# Mutating a nanobody against an ABM domain-containing protein

Target, an ABM domain-containing protein: MYTATFTFMPGEFDEAFYALDESIAQLTRAMPGYLGEESWTNASTGLVSNVYYWESMEALQALMKHPAHLDAKRQQARWLKGYQVVIAQVVSSYGDGGIEHPLAPRALANRGD

Starting nanobody, numbered sequentially along the chain: EVQLVESGGGVVQPGRSLRLSCAASGFDLSLEAMHWVRQAPGKGLEWIGNIRFGGYKNYNPSLKSLVTISRDDSTNTLYLQMNSLRAEDTAIYYCARSGHFFSSSGGDFKFFRYWGKGTLVTVSS

Folding the sequences together gives this model.
Amino acid sequence: MYTATFTFMPGEFDEAFYALDESIAQLTRAMPGYLGEESWTNASTGLVSNVYYWESMEALQALMKHPAHLDAKRQQARWLKGYQVVIAQVVSSYGDGGIEHPLAPRALANRGD
Amino acid sequence: EVQLVESGGGVVQPGRSLRLSCAASGFDLSLEAMHWVRQAPGKGLEWIGNIRFGGYKNYNPSLKSLVTISRDDSTNTLYLQMNSLRAEDTAIYYCARSGHFFSSSGGDFKFFRYWGKGTLVTVSS
């Protein structure tokens, strides 16, 4: 399993941004091997960090190479004041079931079941 | 065209339960992050919770024991179950949809692009 973490500083969003956001979201959520997402906002800085969960690197690469995703990357400076991407392999995943999480079904041993 | 229509509001006695509905059209609500938000008279917006892709839910910690969010994918309908209602639960209740870049965390309403018109719930004896 892999994570892709996209951390960014929002700029000004327009209708073109919202249309592209919807298109990428619809594409991503329909892709085989997409496990889910979560998003975090730092209220003090305004930074947003989106974490995407993937079954395999092949599945993640299919998104990264998709023409619509490449088009979004080419235009990001219109809407973002800066960004950072981190792609990481999941070594371990567990929890107590106290929060709902996209990887919670894959960590059942630690939920007290 | 994206539309969200809330229903199920009205006058209800304290201590009773109420289920609100949000009929979605123009998109598949099971693929999106869907939120419930309320606004009490003379107050700001208060985020209640959401349900997102995969059926995962987050709640405002102060309301978590009082509410349940669910959806029915076959009817493209979002629900809010509210229990043990009190006068302070009197508010306009909205459903809303956030975008892909914005978040399960709630509270930043500028990122909610689509809103319903709301349904009024009045808790009164």

All structures and effects on binding are computed rather than measured, reflecting how a structure prediction model judges the interface.

## Step 1: Phe111Asn and Arg113Ala

What happens when the starting design, the first template, trades two CDR3 side chains for smaller ones?

Result: The variant is predicted to bind more weakly. In the template, Phe111 rests against target Phe13, while Arg113 forms a salt bridge with target Glu15 and lies against Tyr18. The mutations remove the ring and charge behind these contacts, and the variant cannot be placed reliably. The template stays.

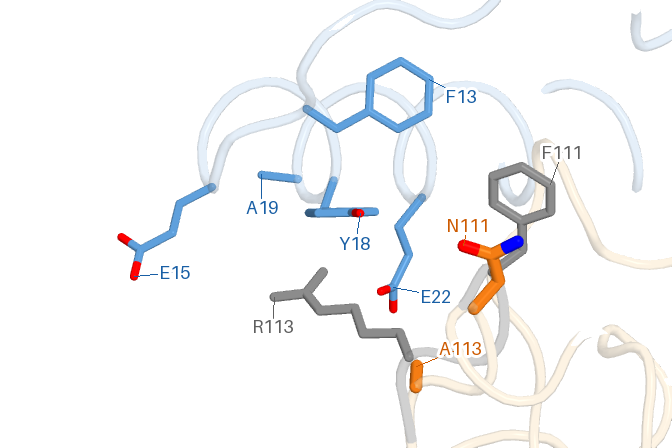
Arg113Ala and Phe111Asn near target Phe13, Glu15 and Tyr18, with old side chains gray, new ones orange and target residues blue. Here and below, any dashes link polar atoms that lie close in one sampled model; some don't hold up in repeat predictions, and the text doesn't count them.

## Step 2: Glu32Phe and Tyr56Arg

How does the binder fare with a ring added in CDR1 and a positive charge in CDR2?

Result: The pair is expected to enhance affinity. Position 32 gives up a salt bridge with target Arg29 to pack against helix residues Glu22, Ala25 and Gln26. Arg56 keeps tyrosine's contacts with the target's Glu100–Pro102 loop, hydrogen-bonds to the backbone of Glu37 instead of Pro102, and pairs with Glu38. Either mutation could be responsible, and both enter the template.

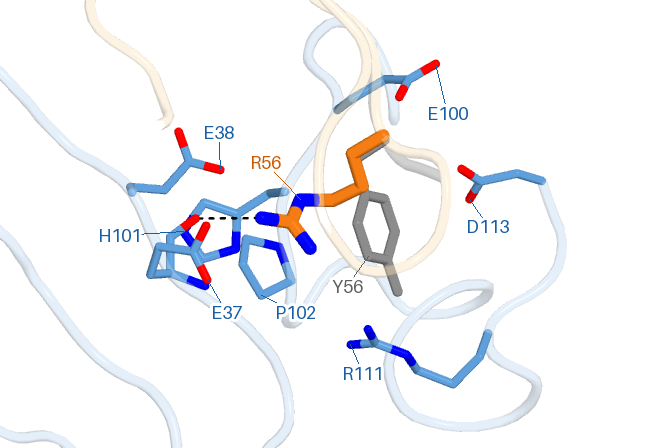
Tyr56Arg beside target Glu37, Glu38, Glu100, His101 and Pro102.

## Step 3: Phe32Tyr and Arg113His

What follows from a hydroxyl at binder position 32 and a shorter side chain at 113?

Result: The predicted effect is negative. Tyr32 exchanges packing along the target helix for a hydrogen bond to Gln26. His113 still meets target Tyr18, but the salt bridge to Glu15 becomes a hydrogen bond. Binder Arg52 and Arg56 also lose their salt bridges to target Glu38. Neither mutation is kept.

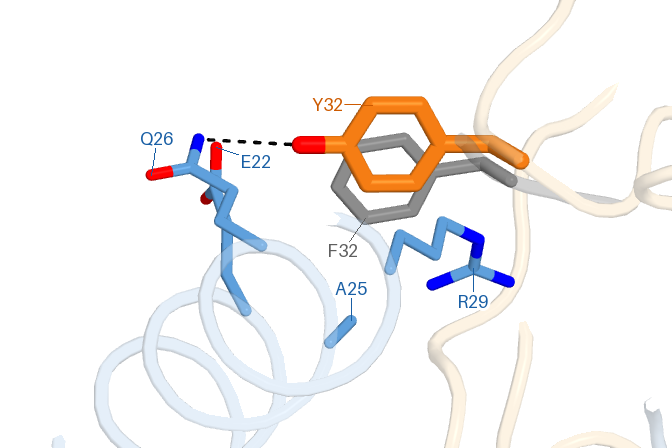
Phe32Tyr with target Glu22, Ala25, Gln26 and Arg29.

## Step 4: Phe101Tyr and Phe111Ile

What if one CDR3 phenylalanine gains a hydroxyl and another becomes aliphatic?

Result: This is predicted to destabilize the complex greatly, and the template stands. Phe101 nestles against target Phe6, Phe17 and Asp21, and Phe111 against target Pro10 and Phe13. The variant has no dependable placement. The largely aromatic site around binder position 101 may have no room for a hydroxyl, though Ile111 could contribute.

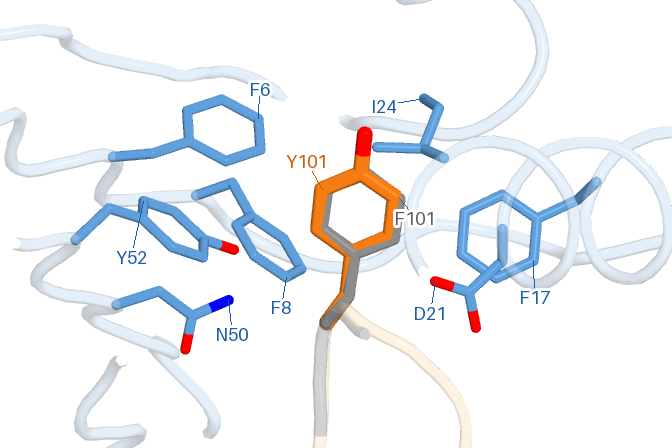
Phe101Tyr among target Phe6, Phe8, Phe17 and Asp21.

## Step 5: Phe53Gln and Phe101Arg

How do polar side chains compare with these two binder rings?

Result: The variant is predicted to bind far more weakly and is set aside. It removes the Phe53 ring from target Arg29, Tyr34 and Gly36, and the Phe101 ring from target Phe6 and Phe17. No convincing arrangement emerges. Burying arginine among aromatics is probably costly, even with target Asp21 nearby.

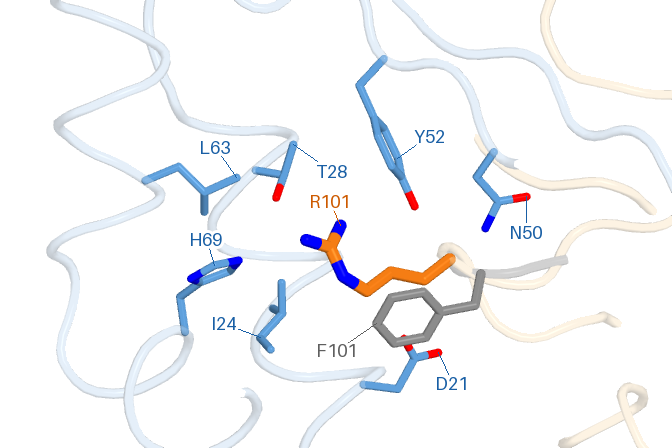
Phe101Arg near target Asp21, Ile24, Asn50 and Tyr52.

## Step 6: Phe53Tyr and Phe111His

What if both binder positions keep a ring but become more polar?

Result: These mutations are expected to reduce affinity, so the template is unchanged. Tyr53 preserves phenylalanine's packing and adds a hydrogen bond to the backbone of target Arg29. His111 holds target Phe13 but loses Pro10, and binder Arg56 loses its salt bridge to target Glu38. The added bond apparently does not offset the other changes.

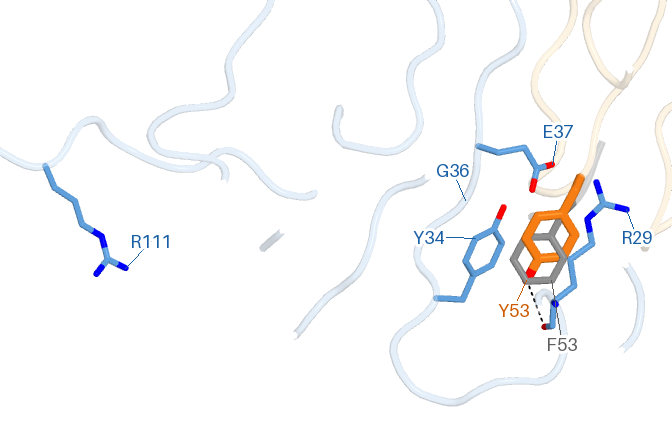
Phe53Tyr beside target Arg29, Tyr34 and Gly36.

## Step 7: Gly55Tyr and Arg113Gly

What comes of adding bulk in CDR2 while removing it in CDR3?

Result: The pair is predicted to destabilize the complex and is dropped. Gly55 grazes target Glu100, whereas Tyr55 finds no lasting partner. Gly113 forfeits the salt bridge to target Glu15 and only brushes Tyr18. Binder His100 also loses a hydrogen bond to target Arg29, so contacts disappear without replacement.

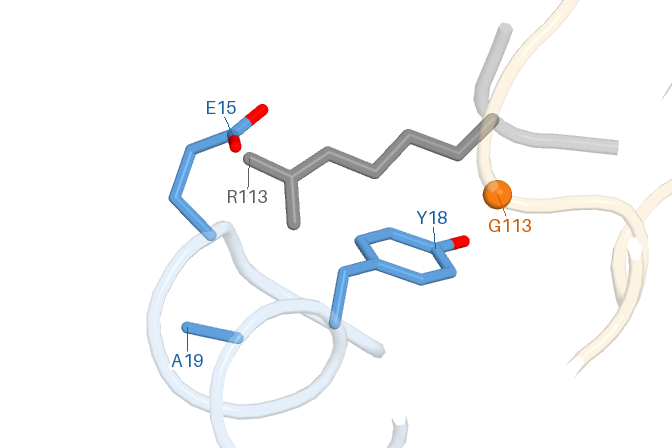
Arg113Gly with target Glu15, Tyr18 and Ala19.

## Step 8: Phe32Tyr, Arg56Tyr and Phe111Tyr

What does a new tyrosine in each binding loop do?

Result: Predicted binding is essentially unchanged, and the template stays. Tyr32 retains only target Ala25, and Tyr111 only target Phe13. Tyr56 regains its hydrogen bond to the backbone of target Pro102, while the salt bridges to Glu38 vanish. New contacts may compensate: binder Arg52 and Lys57 with target Glu100, and binder His100 with target Arg29.

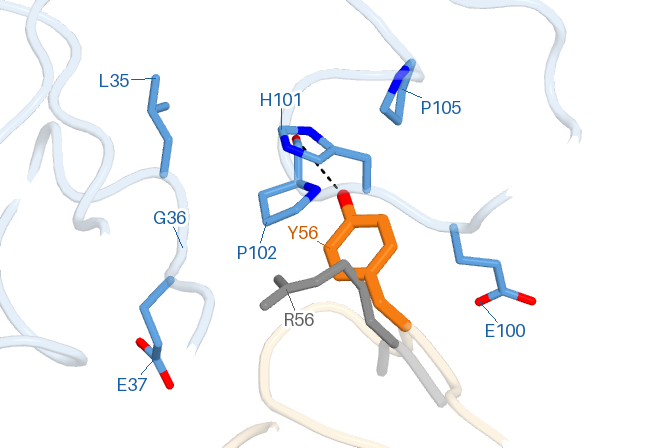
Arg56Tyr near target Glu37, Glu100, His101 and Pro102.

## Step 9: Phe53Tyr and Phe101Ile

How does a branched hydrophobe at binder position 101 fare alongside tyrosine at 53?

Result: Weaker binding is predicted, and neither mutation is retained. Ile101 keeps the backbone hydrogen bonds to target Asp21 and Asn50 and still meets Phe17, but packs against Phe8 instead of Phe6 and Asp21. Tyr53 loses target Gly36, and binder His100 loses its packing against target Thr28 and Tyr52. Shape may matter here as well as hydrophobicity.

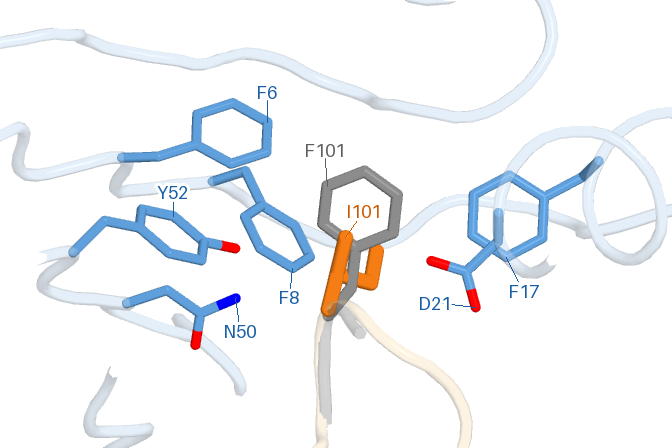
Phe101Ile among target Phe6, Phe8, Phe17 and Asp21.

## Step 10: Arg56Ser and Arg113His

What happens when two binder arginines give way to shorter polar residues?

Result: The change is expected to reduce affinity, leaving the template in place. Ser56 touches only target Glu100, losing Glu37, Glu38, His101 and Pro102, probably for lack of reach. His113 again replaces the salt bridge to target Glu15 with a hydrogen bond, and binder Phe102 parts from target Phe8.

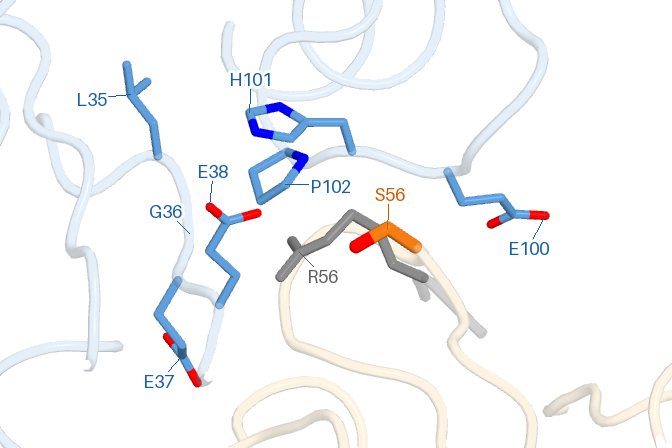
Arg56Ser beside target Glu37, Glu38, Glu100, His101 and Pro102.

## Step 11: Phe53Glu and Gly54Asn

How does CDR2 respond to an acid and an amide side by side?

Result: The predicted effect is negative, and both are discarded. Glu53 gives up the ring's packing and sits near target Glu37, where like charges probably repel. Asn54, like glycine, has no stable partner. The binder shifts, gaining contacts with target Thr41 and Glu22 but losing its salt bridges to Glu38.

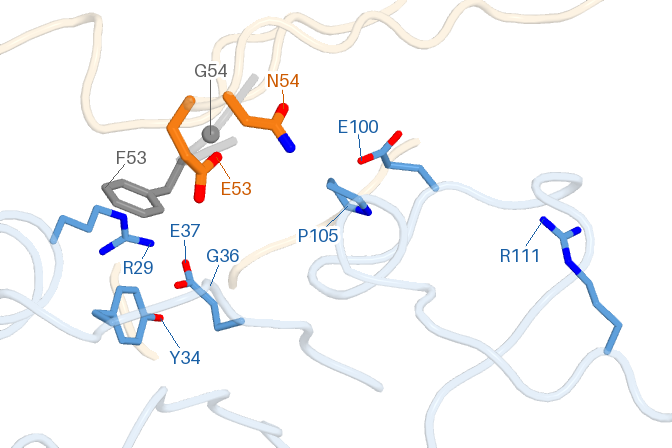
Phe53Glu and Gly54Asn near target Arg29, Tyr34, Gly36 and Glu37.

## Step 12: Gly54Lys and Arg97His

What if CDR2 gains a positive charge while CDR3 gives one up?

Result: The variant is predicted to bind more tightly and becomes the template. Lys54 only skims target Tyr34 and Leu35, and His97 loses arginine's salt bridge to target Glu22. Binder Leu31 gains target Ala25, while binder His100 and Phe101 shed some packing. These contacts do not explain the improvement.

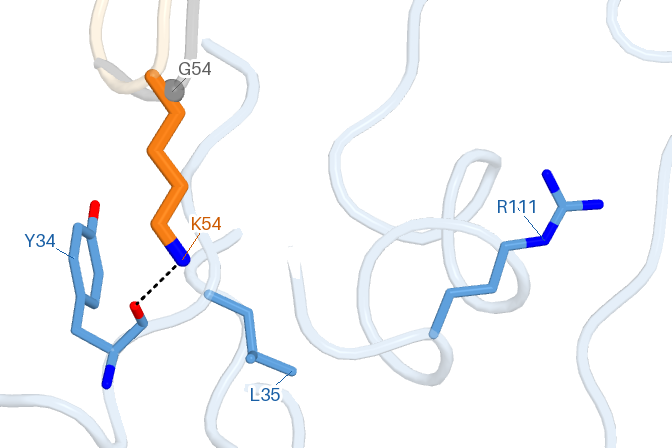
Gly54Lys with target Tyr34, Leu35 and Arg111.

## Step 13: Leu31Asp, Phe111Gly and Arg113His

What is the effect of an acid in CDR1 combined with two smaller CDR3 residues?

Result: Together they are predicted to stabilize the complex, and all three join the template. Leu31 lies against target Ala25, Gln26 and Arg29, whereas Asp31 hydrogen-bonds to Gln26 and, through its backbone, to Arg29. Gly111 abandons packing against target Pro10 and Val48. His113 stays on target Tyr18 and trades the Glu15 salt bridge for hydrogen bonds to both Glu15 and Glu22. Earlier His113 variants lack that Glu22 bond, so histidine's value may depend on its neighbors.

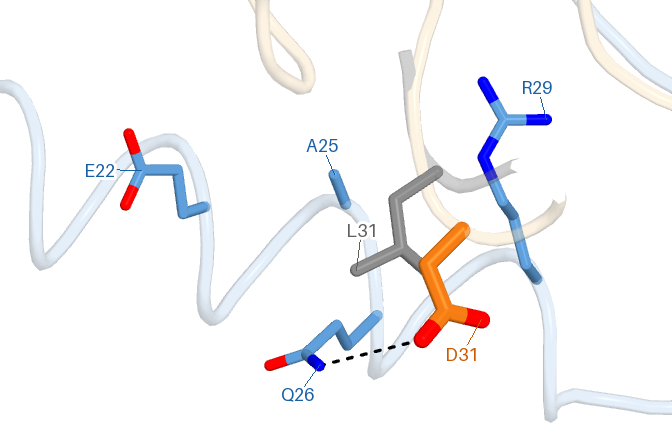
Leu31Asp beside target Glu22, Ala25, Gln26 and Arg29.

## Step 14: Phe32Ile and Lys57Arg

How do two swaps fare when one preserves hydrophobicity and the other charge?

Result: They are expected to reduce affinity sharply and are not kept. Arg57 adds a salt bridge to the existing backbone bond with target Glu100. However, Ile32 reaches only target Glu22, losing Ala25 and Gln26, and binder Asp31 loses its hydrogen bond to Gln26. A flat ring may cover this helix better than a branched chain.

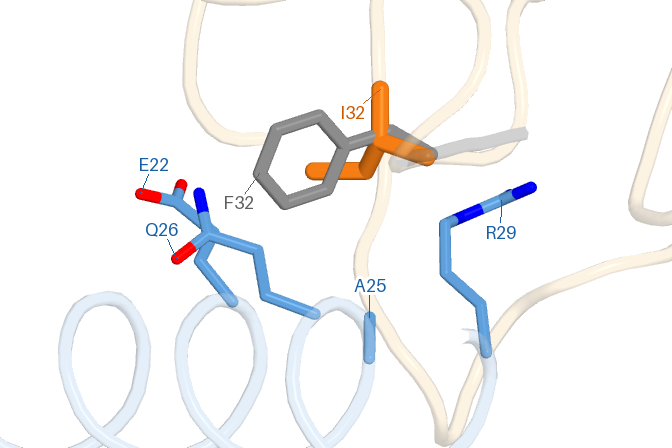
Phe32Ile near target Glu22, Ala25, Gln26 and Arg29.

## Step 15: Phe101Tyr and Phe102Glu

What happens when adjacent CDR3 phenylalanines become more polar?

Result: The predicted effect is strongly negative, and the template holds. Phe101 contacts target Phe6, Phe17, Asp21 and Ile24, while Phe102 lies among target Phe8, Phe13 and Phe17. The variant cannot be positioned with confidence. A hydroxyl and a carboxylate probably suit this oily surface poorly.

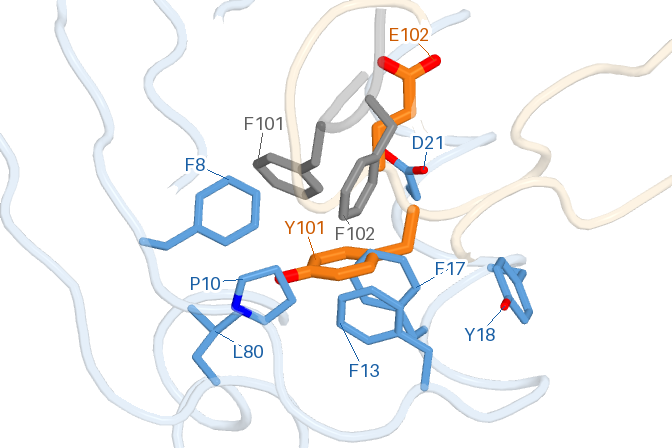
Phe101Tyr and Phe102Glu, laid onto the template's pose, near target Phe8, Phe13, Phe17 and Asp21.

## Step 16: Phe32Asp and Phe101Asn

What if small polar residues replace rings in CDR1 and CDR3?

Result: Much weaker binding is predicted, so neither is adopted. The variant has no trustworthy bound arrangement. Asp32 would bring negative charge near target Glu22, where Phe32 packs, and Asn101 would offer target Phe6 and Phe17 little nonpolar surface. Either could account for the decline.

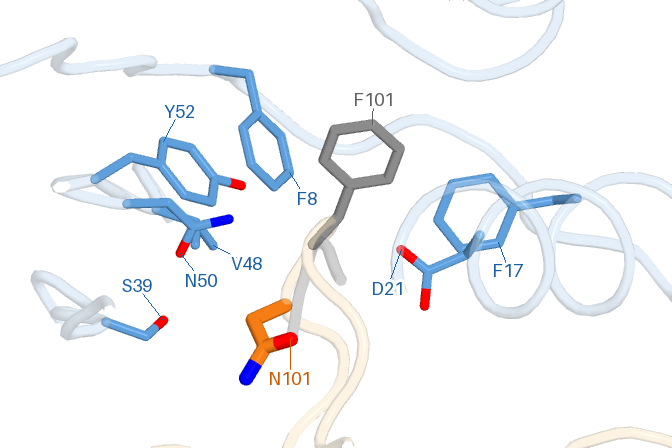
Phe101Asn among target Phe8, Phe17, Asp21 and Asn50.

## Step 17: Phe53Tyr, Phe102Met and Tyr114Lys

How does a hydroxyl in CDR2 combine with two flexible chains in CDR3?

Result: The combination is predicted to destabilize the complex, and the template remains. Tyr53 keeps its packing and hydrogen-bonds to the backbone of target Tyr34. Met102 retains the target phenylalanines and adds Val48. Lys114 loses a faint contact with target Glu22, and binder Ser103 separates from target Glu37. With so much preserved, the cause is unclear.

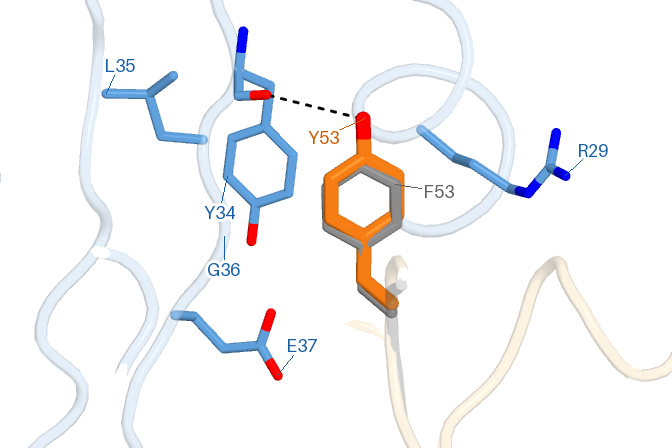
Phe53Tyr with target Arg29, Tyr34, Leu35 and Gly36.

## Step 18: Asp31Leu and His113Arg

What if binder positions 31 and 113 revert while Gly111 stays?

Result: The reversal is expected to reduce affinity and is not kept. Leu31 packs more broadly but loses the hydrogen bond to target Gln26. Arg113 restores the salt bridge to target Glu15 but lacks the bond to Glu22. Binder Phe32, Phe53 and His97 also lose some packing. This supports Asp31 and His113 as a pair in this template, without separating their contributions.

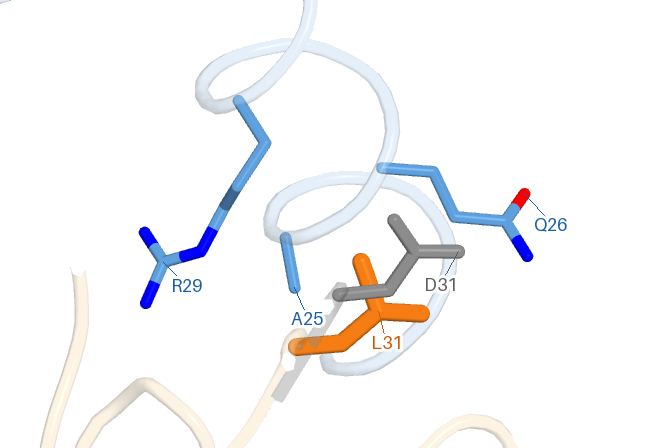
Asp31Leu beside target Ala25, Gln26 and Arg29.

## The final design

The best design is the template from step 13, carrying Leu31Asp, Glu32Phe, Gly54Lys, Tyr56Arg, Arg97His, Phe111Gly and Arg113His. It is predicted to bind far more tightly than the starting nanobody, with moderate confidence in the modelled interface.

Final sequence: EVQLVESGGGVVQPGRSLRLSCAASGFDLSDFAMHWVRQAPGKGLEWIGNIRFKGRKNYNPSLKSLVTISRDDSTNTLYLQMNSLRAEDTAIYYCAHSGHFFSSSGGDFKGFHYWGKGTLVTVSS

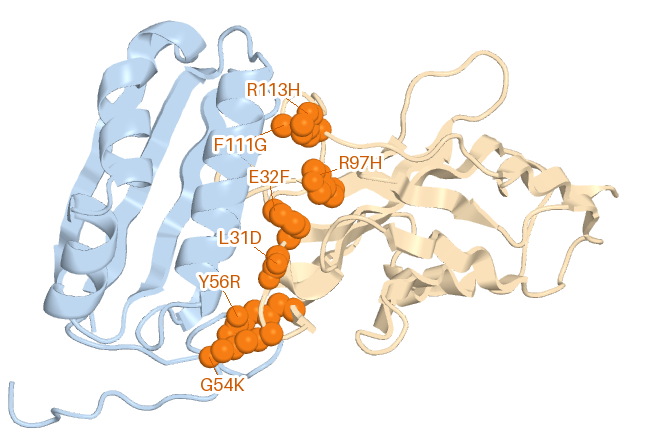
The final complex, with the target pale blue, the binder pale orange and side chains that differ from the start as orange spheres.

## What does this target want from a binder?

The predictions favor phenylalanines at binder positions 101 and 102, against target Phe6, Phe8, Phe13 and Phe17, with backbone hydrogen bonds from binder His100 and Phe101 to target Asp21, Asn50 and Tyr52. They also favor binder Phe32 on the helix around target Ala25, Phe53 against target Arg29 and Tyr34, and a large residue such as arginine at 56 beside target His101 and Pro102. With glycine at binder position 111, they prefer the hydrogen-bonding pair Asp31 and His113, facing target Gln26, Glu15 and Glu22.

No mutation is tested alone, so advice on individual positions is inferred. The predictions argue against polar or charged replacements at binder positions 101 and 102, an acid at 53, and giving up the rings at 32, 53 or 101. They also give little reason to trade established packing at those positions for an extra hydrogen bond or salt bridge.